Designing a minibinder against DnaJ homolog subfamily C member 3

The target is DnaJ homolog subfamily C member 3.

Target sequence: MKTEPSIAEYTVRSKERICHCFSKDEKPVEAIRVCSEVLQIEPDNVNALKDRAEAYLIEEMYDEAIQDYEAAQEHNENDQQIRVGLEKAQRLLKQSQKRDYYKILGVKRNAKKQEIIKAYRKLALQWHPDNFQNEEEKKKAEKNFIDIAAAKEVLSDPEMRKKFDDGEDPLDAESQQGGGGNPFLRSWKSWQGFNPFSSGGPFRFKFHFN

Starting binder sequence: RSELEELEREFLKAMEGIGDPEKRRRARFLWFMAQHIFSDFFEDGEDEEDEEEFREMKRLILRSFRRLLAQ

A model of the two together, with the target as the first chain:
């Protein structure tokens, strides 16, 4: 009794091993499912949290990965693997939020300002919401306009373009400096949190209508 | 600058008459598009090709507002 695991404990240990195998075999959907079963029984299981977080990374679900790594870190603050994984997840999240403005406008990295503006105007006409019939397509068009507007603002300003080419997103940096003098940044910030496909977490940003 | 802010307030006040929250949201988005497009044309100067493109974009935006408000 005192030294023998229960049937439920054997089941959890078996699922923990299966979760780890799926995570190492890069089968993230299966890993997430099995690791979640373990975590329903043992919410603080560090191994399952680490394995599920890695599976979330493969699925590009970075917020979920960060939450699991943070939970694992609470129970094992000095684990270097957890710290490295958390830093990787945070870096990938930041990269995923960084837009490739050249790709958005469909122009080359050496495009002149005039080419950038022409691409913007063509795409603005194409993605006008009134060109689409149903509400889902209209909302997608609105999101696409937000992207092309940001790309035009960044790439048409020499200072912002240099920052972007150097690996920063200048719209993020300028918002921290209080970009109230830039009409685009003020309006764009009110739409920045809009995501019609999100299930709620990041969509909890407060709307600011000017 | 202050004219743009005054126009924005008048536009938002007019949109308060739109009872459907989703239509009101889309009207605000159309205003955002108009502000961005108009700012672009004012910055680039007075090229004749730019004037024709500006008139076409202005026509499209105003038509969109009329259709939205007519509902």
């Amino acid at each position: 009794m005192k030294t023998e695991p229960s049937i439920a404990e054997y089941t959890v240990r078996s699922k923990e091993r299966i979760c780890h195998c799926f995570s190492k075999d890069e089968k993230p959907v299966e890993a997430i499912r099995v690791c979640s079963e373990v975590l329903q029984i043992e919410p603080d299981n560090v191994n399952a949290l680490k394995d599920r977080a890695e599976a979330y990374l493969i699925e590009e679900m970075y917020d979920e990965a960060i939450q699991d790594y943070e939970a694992a870190q609470e129970h094992n603050e000095n684990d270097q693997q957890i710290r490295v994984g958390l830093e990787k997840a945070q870096r990938l999240l930041k990269q995923s939020q960084k837009r490739d403005y050249y790709k958005i406008l469909g122009v080359k990295r050496n495009a002149k300002k005039q080419e950038i503006i022409k691409a913007y105007r063509k795409l603005a006409l194409q993605w006008h919401p009134d060109n689409f019939q149903n509400e889902e397509e209209k909302k997608k068009a609105e999101k696409n306009f937000i992207d092309i507007a940001a790309a035009k603002e960044v790439l048409s300003d020499p200072e912002m373009r240099k920052k972007f080419d150097d690996g920063e997103d200048p719209l993020d940096a300028e918002s921290q400096q209080g970009g109230g003098g830039n009409p685009f940044l003020r309006s764009w910030k009110s739409w920045q949190g809009f995501n019609p496909f999100s299930s709620g977490g990041p969509f909890r940003f407060k709307f600011h209508f000017n | 600058r202050s004219e743009l802010e005054e126009l924005e307030r008048e536009f938002l006040k007019a949109m308060e008459g739109i009872g459907d929250p989703e239509k009101r949201r889309r009207a605000r988005f159309l205003w955002f598009m108009a502000q961005h497009i108009f700012s672009d044309f004012f910055e680039d100067g007075e090229d004749e090709e730019d004037e024709e493109e500006f008139r076409e974009m202005k026509r499209l935006i105003l038509r969109s507002f009329r259709r939205l408000l007519a509902q």

All structures and binding effects here are computed predictions, not experimental measurements.

The first candidate makes F32W and M33I in binder helix 2. F32 rests against target F184, S187, W188 and W191, and M33 against H128, P129 and F145 (throughout, residues numbered above 100 are the target's, the rest the binder's). Predicted binding is weaker. The binder shifts, W32 reaches F145 and I146, and I33 loses H128. A larger ring beside a shorter, branched side chain may fit this surface poorly.

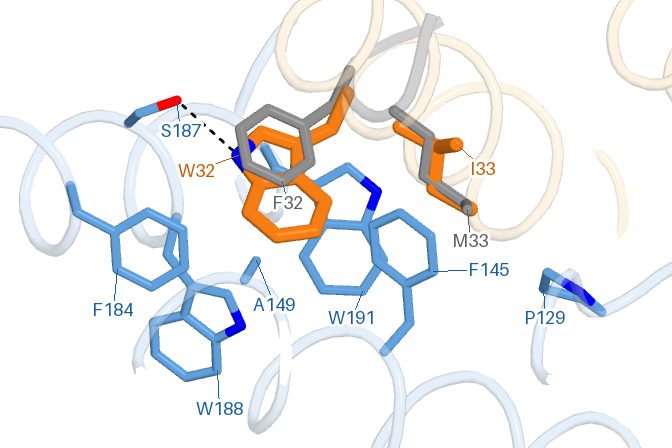
F32W and M33I near target P129, F145 and W191, with old side chains gray, new ones orange and target residues blue. The close-ups each come from a single predicted structure, whose polar contacts are dashed; a bond that most other predictions lack is treated as absent in the text.

Returning to the start, the next candidate tries R28M and F29Q in helix 2. R28 touches W191 and F209, while F29 lies on E142, F145 and I146. The modelled interaction gets weaker. Q29 leaves that patch for W188, and in the shifted pose R25 and R26 each lose a salt bridge. A polar amide is probably a poor substitute for the nonpolar ring.

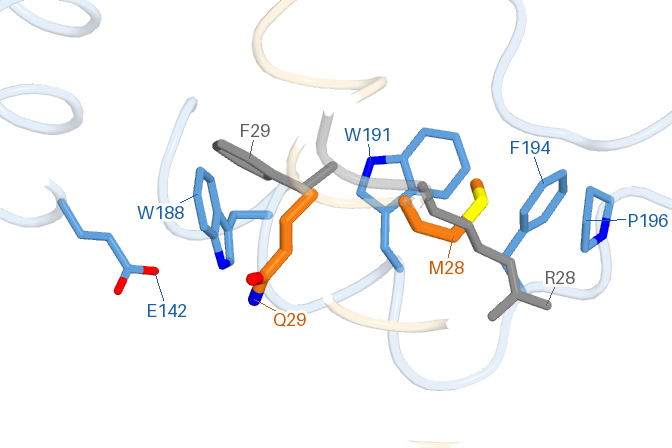
F29Q and R28M near target E142, W188, W191 and F194.

F29L changes the same ring, together with D50N in helix 3, where the aspartate forms a salt bridge with R121. This candidate is inferior by the score. L29 keeps E142 and I146 but misses F145, and N50 offers R121 only a neutral hydrogen bond. Either loss could matter.

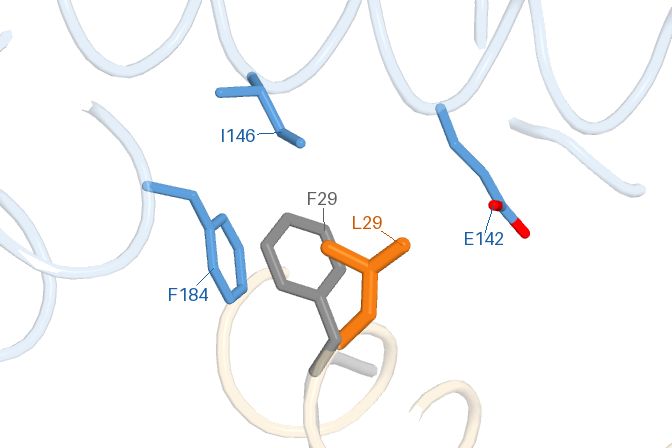
F29L near target E142, I146 and F184.

F29Y and D50E revisit both sites, joined by I37V, whose helix 2 isoleucine contacts Y120. Predicted affinity is lower. The binder moves, Y29 trades F145 for P129, E50 hardly reaches R121, and H36 loses its hydrogen bond to Y120. Even conservative mutations can apparently disturb several contacts when combined.

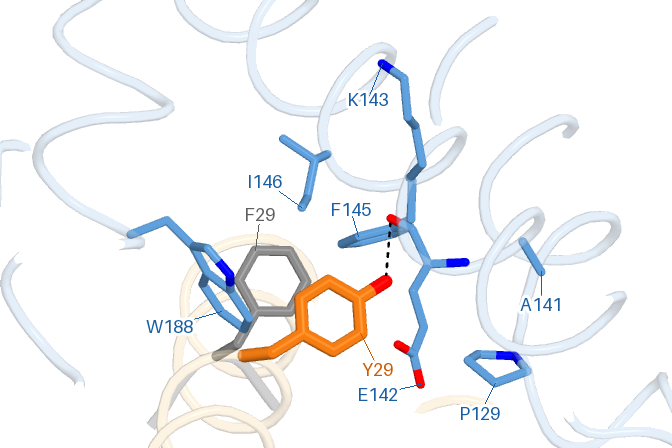
F29Y near target P129, E142, F145 and I146.

Another candidate combines F29Y with L12N in helix 1 and E43W in helix 2. Of the original residues, only F29 touches the target consistently. Predicted binding is much weaker. The model cannot place the binder reliably, so contacts offer no explanation, though a polar residue at 12 might unsettle the binder's own fold.

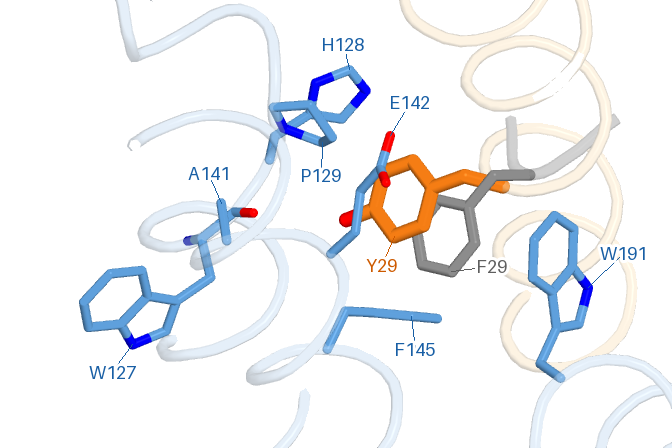
F29Y superimposed near target P129, E142 and F145.

Next come M33F, Q35M and D50E. M33 lies on H128, P129 and F145, its helix 2 neighbor Q35 has no lasting contact, and D50 pairs with R121. The predicted effect is strongly negative. No dependable pose emerges. A rigid ring may not fit where flexible methionine does, but the mutations cannot be separated.

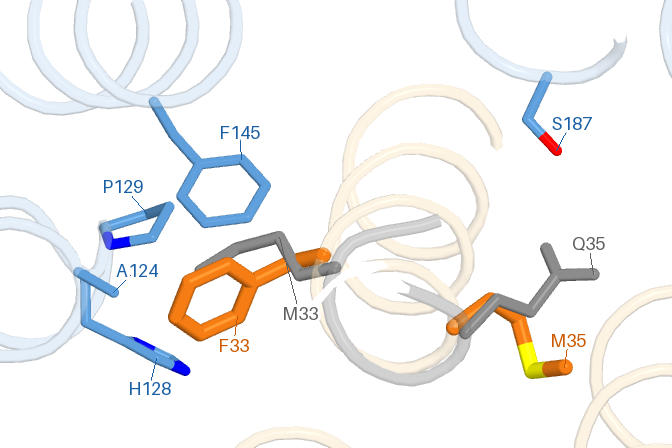
M33F and Q35M superimposed near target H128, P129, F145 and S187.

M33L and D50A alter two of those contact sites again, alongside E5A, a helix 1 position with no regular partner. The candidate is far inferior by the score. Its placement is uncertain. Alanine cannot pair with R121, and branched leucine may lack methionine's reach.

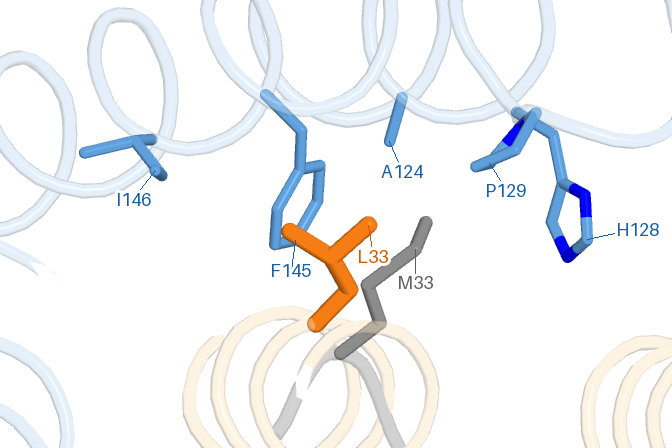
M33L superimposed near target H128, P129 and F145.

E22Q and R25S act early in helix 2. E22 sits near the like-charged E135, while R25 forms a salt bridge with E142 and leans on W191. Predicted affinity falls. Q22 now hydrogen-bonds to E135, but S25 loses the bridge and only grazes W191. Losing arginine probably costs more than relieving the repulsion gains.

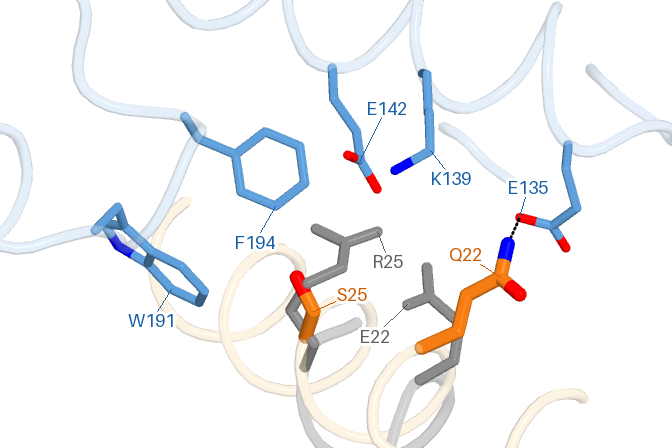
R25S and E22Q near target E135, E142 and W191.

With R28E and F29M, the changes fall again on the arginine against W191 and F209 and the ring against E142, F145 and I146. The predicted effect is negative. E28 scarcely meets W191, and M29, like leucine earlier, misses F145. Both replacements seem to cover less nonpolar surface.

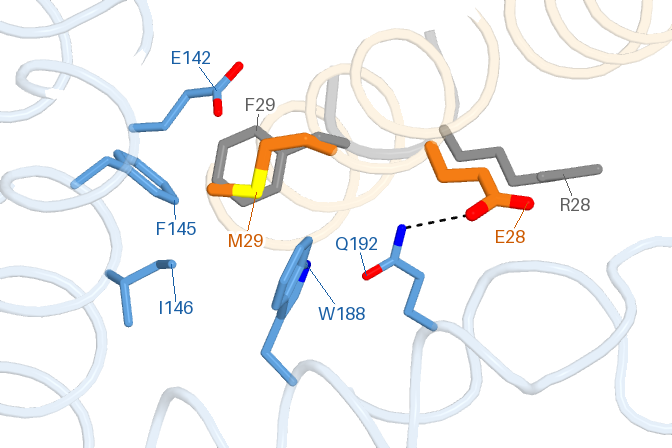
F29M and R28E near target E142, F145, I146 and W188.

Helix 3 receives E53K, L60R and I61K. E53 pairs with R121, L60 rests on H128, and I61 just brushes that histidine. The modelled interaction gets much weaker. There is no trustworthy pose, but lysine could repel R121, and the other two charges replace nonpolar side chains.

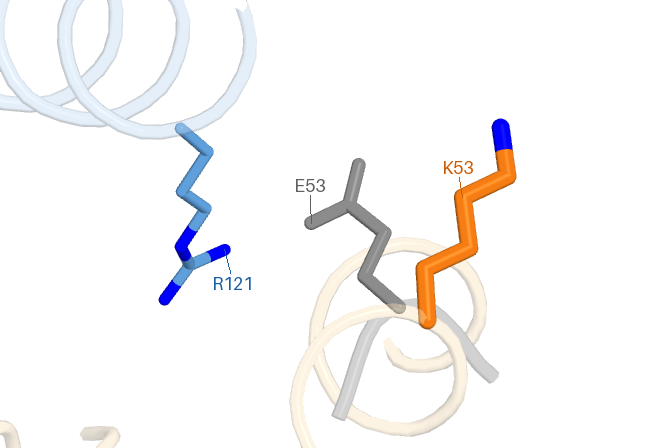
E53K superimposed near target R121.

E53I and L60I give different replacements to the same partners of R121 and H128. Predicted binding is stronger, and this becomes the best design so far. I53 lies along R121 and K122, and I60 touches L125 as well as H128. Arginine and lysine have long hydrocarbon stems, so nonpolar packing here plausibly outweighs the lost salt bridge, although neither mutation is tested alone.

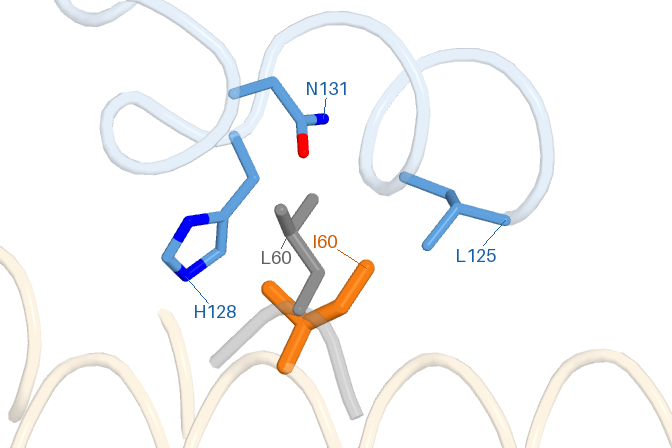
L60I near target L125, H128 and N131.

On that design, E8R and F11Y change helix 1, and S64A changes helix 3. E8 touches F205, F11 has no stable contact, and S64 hydrogen-bonds to D130. This candidate is superior by the score, so all three mutations join E53I and L60I in the best design so far. R8 and Y11 make no persistent target contacts, and A64 still touches D130. The pose shifts, and F29 gains P129, F145 and W191. That fuller seating may help, but the local contacts do not explain the gain.

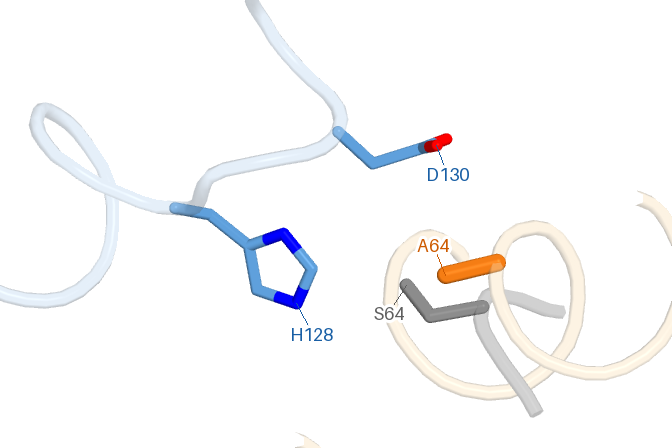
S64A near target H128 and D130.

R28E and D40A are applied to this new background, both in helix 2. R28 now touches P196, while D40 has a salt bridge with K152 and a backbone hydrogen bond with R121. Predicted affinity is lower. E28 loses contact, and A40 keeps the backbone bond and touches Y120 but cannot pair with K152. The binder also shifts, breaking D50's bridge to K118, so lost charge pairs are a likely cause.

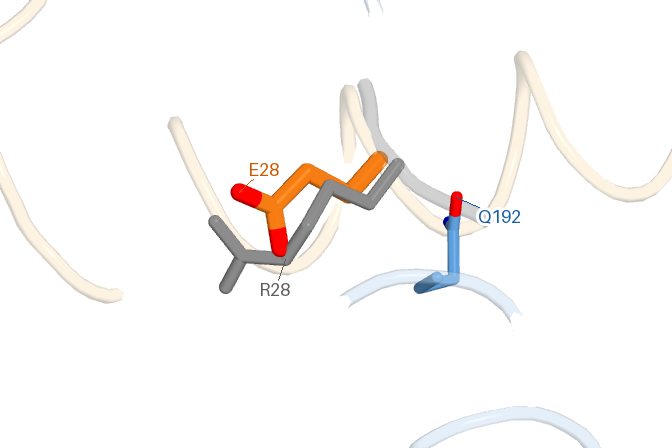
R28E near target Q192.

D50E and A64V each enlarge a helix 3 residue. D50 bridges both K118 and R121, and A64 sits against D130. The predicted effect is strongly negative. E50 keeps only the R121 bridge, and although V64 still touches D130, neighboring R63 loses its hydrogen bond to that residue's backbone. Tight spacing may be responsible, but these modest changes do not fully account for so large a drop.

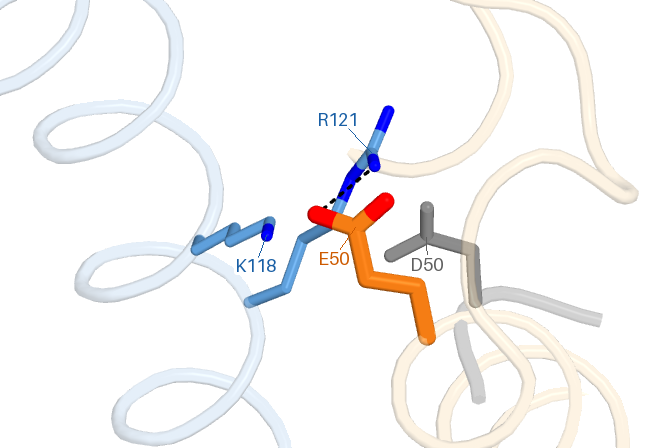
D50E near target K118 and R121.

D40A, at the partner of K152, returns with L12E and M57L. L12 has no steady target contact, while M57 in helix 3 spans A124, L125 and H128. The modelled interaction gets weaker. The K152 bridge disappears again, L57 falls short of H128, and R63 loses its backbone bond to D130. Both charge and reach probably contribute.

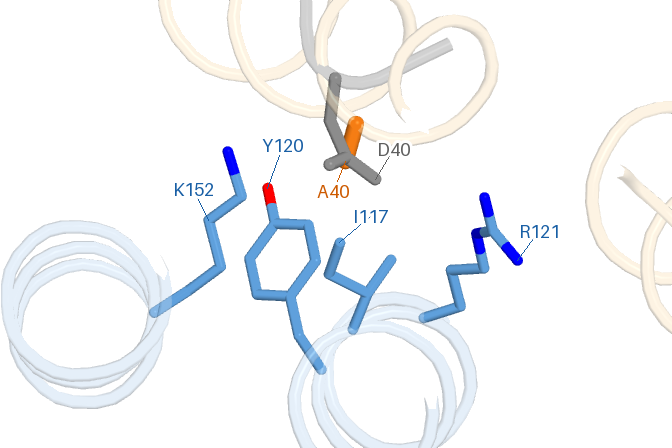
D40A near target I117, Y120, R121 and K152.

F32L and M33Y change the middle of helix 2, where F32 now rests on F145 and W191, and M33 on H128, P129 and F145. Predicted binding is much weaker. Y33 hydrogen-bonds to the backbone of A124 but loses P129, while L32 moves to F184, S187 and W188. In the shifted pose, R26 loses E142 and F29 loses W191. One new hydrogen bond apparently cannot offset the rearrangement.

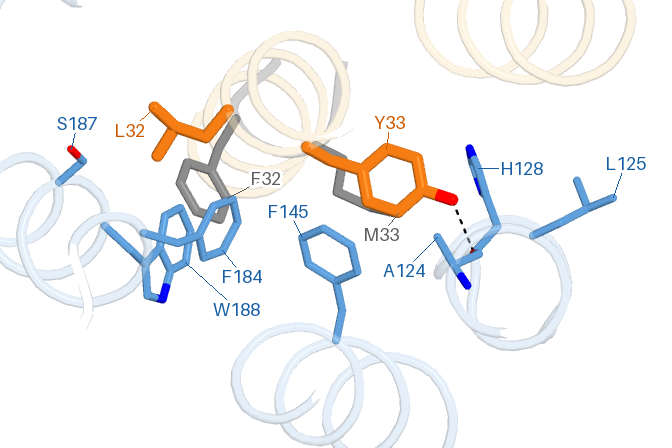
M33Y and F32L near target A124, H128, F145 and F184.

I37M and F54L replace a helix 2 residue touching A124 and F145 and a helix 3 ring lying on R121. Predicted affinity is about the same, and the best design so far stays. M37 contacts Y120, R121 and A124, while L54 barely reaches R121. The gains and losses may cancel.

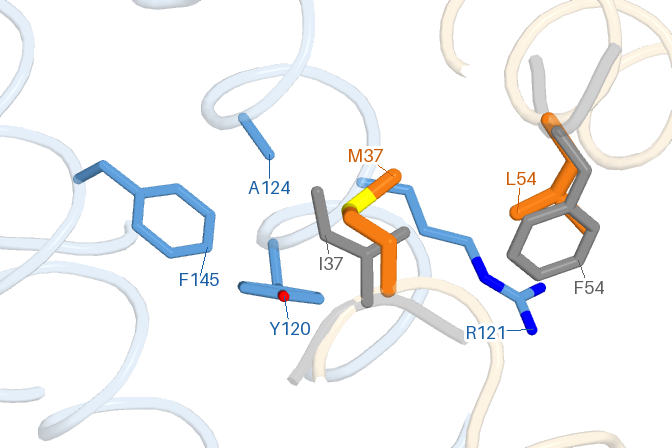
I37M and F54L near target Y120, R121, A124 and F145.

The best design overall carries E8R, F11Y, E53I, L60I and S64A. It is far superior to the start by the score, and its interface is modelled with confidence.

Final binder sequence: RSELEELRREYLKAMEGIGDPEKRRRARFLWFMAQHIFSDFFEDGEDEEDEEIFREMKRIILRAFRRLLAQ

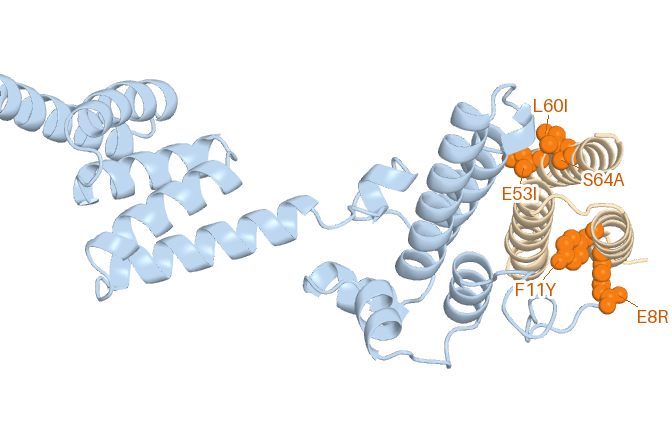
The final complex, with the target pale blue, the binder pale orange and side chains that differ from the start as orange spheres.

The predictions favor a nonpolar center on binder helix 2, with phenylalanines at 29 and 32 against target F145 and W191, and flexible methionine at 33 against H128 and P129. Beside them, H36, never mutated, hydrogen-bonds to Y120 and E153. On helix 3, they favor isoleucines at 53 and 60 and methionine at 57 along the target surface from R121 to H128, with a small residue at 64.

Around this center, the favored charges complement the target: binder R25 and R26 face E142 and E135, D40 faces K152, D50 faces K118 and R121, and R63 and R67 face D130. The predictions argue against replacing residues 29, 32 or 33, removing those charge pairs, lengthening D50, placing glutamate at 28, or putting positive charges at 53, 60 and 61. Because every candidate combines mutations, each single-position preference remains an inference.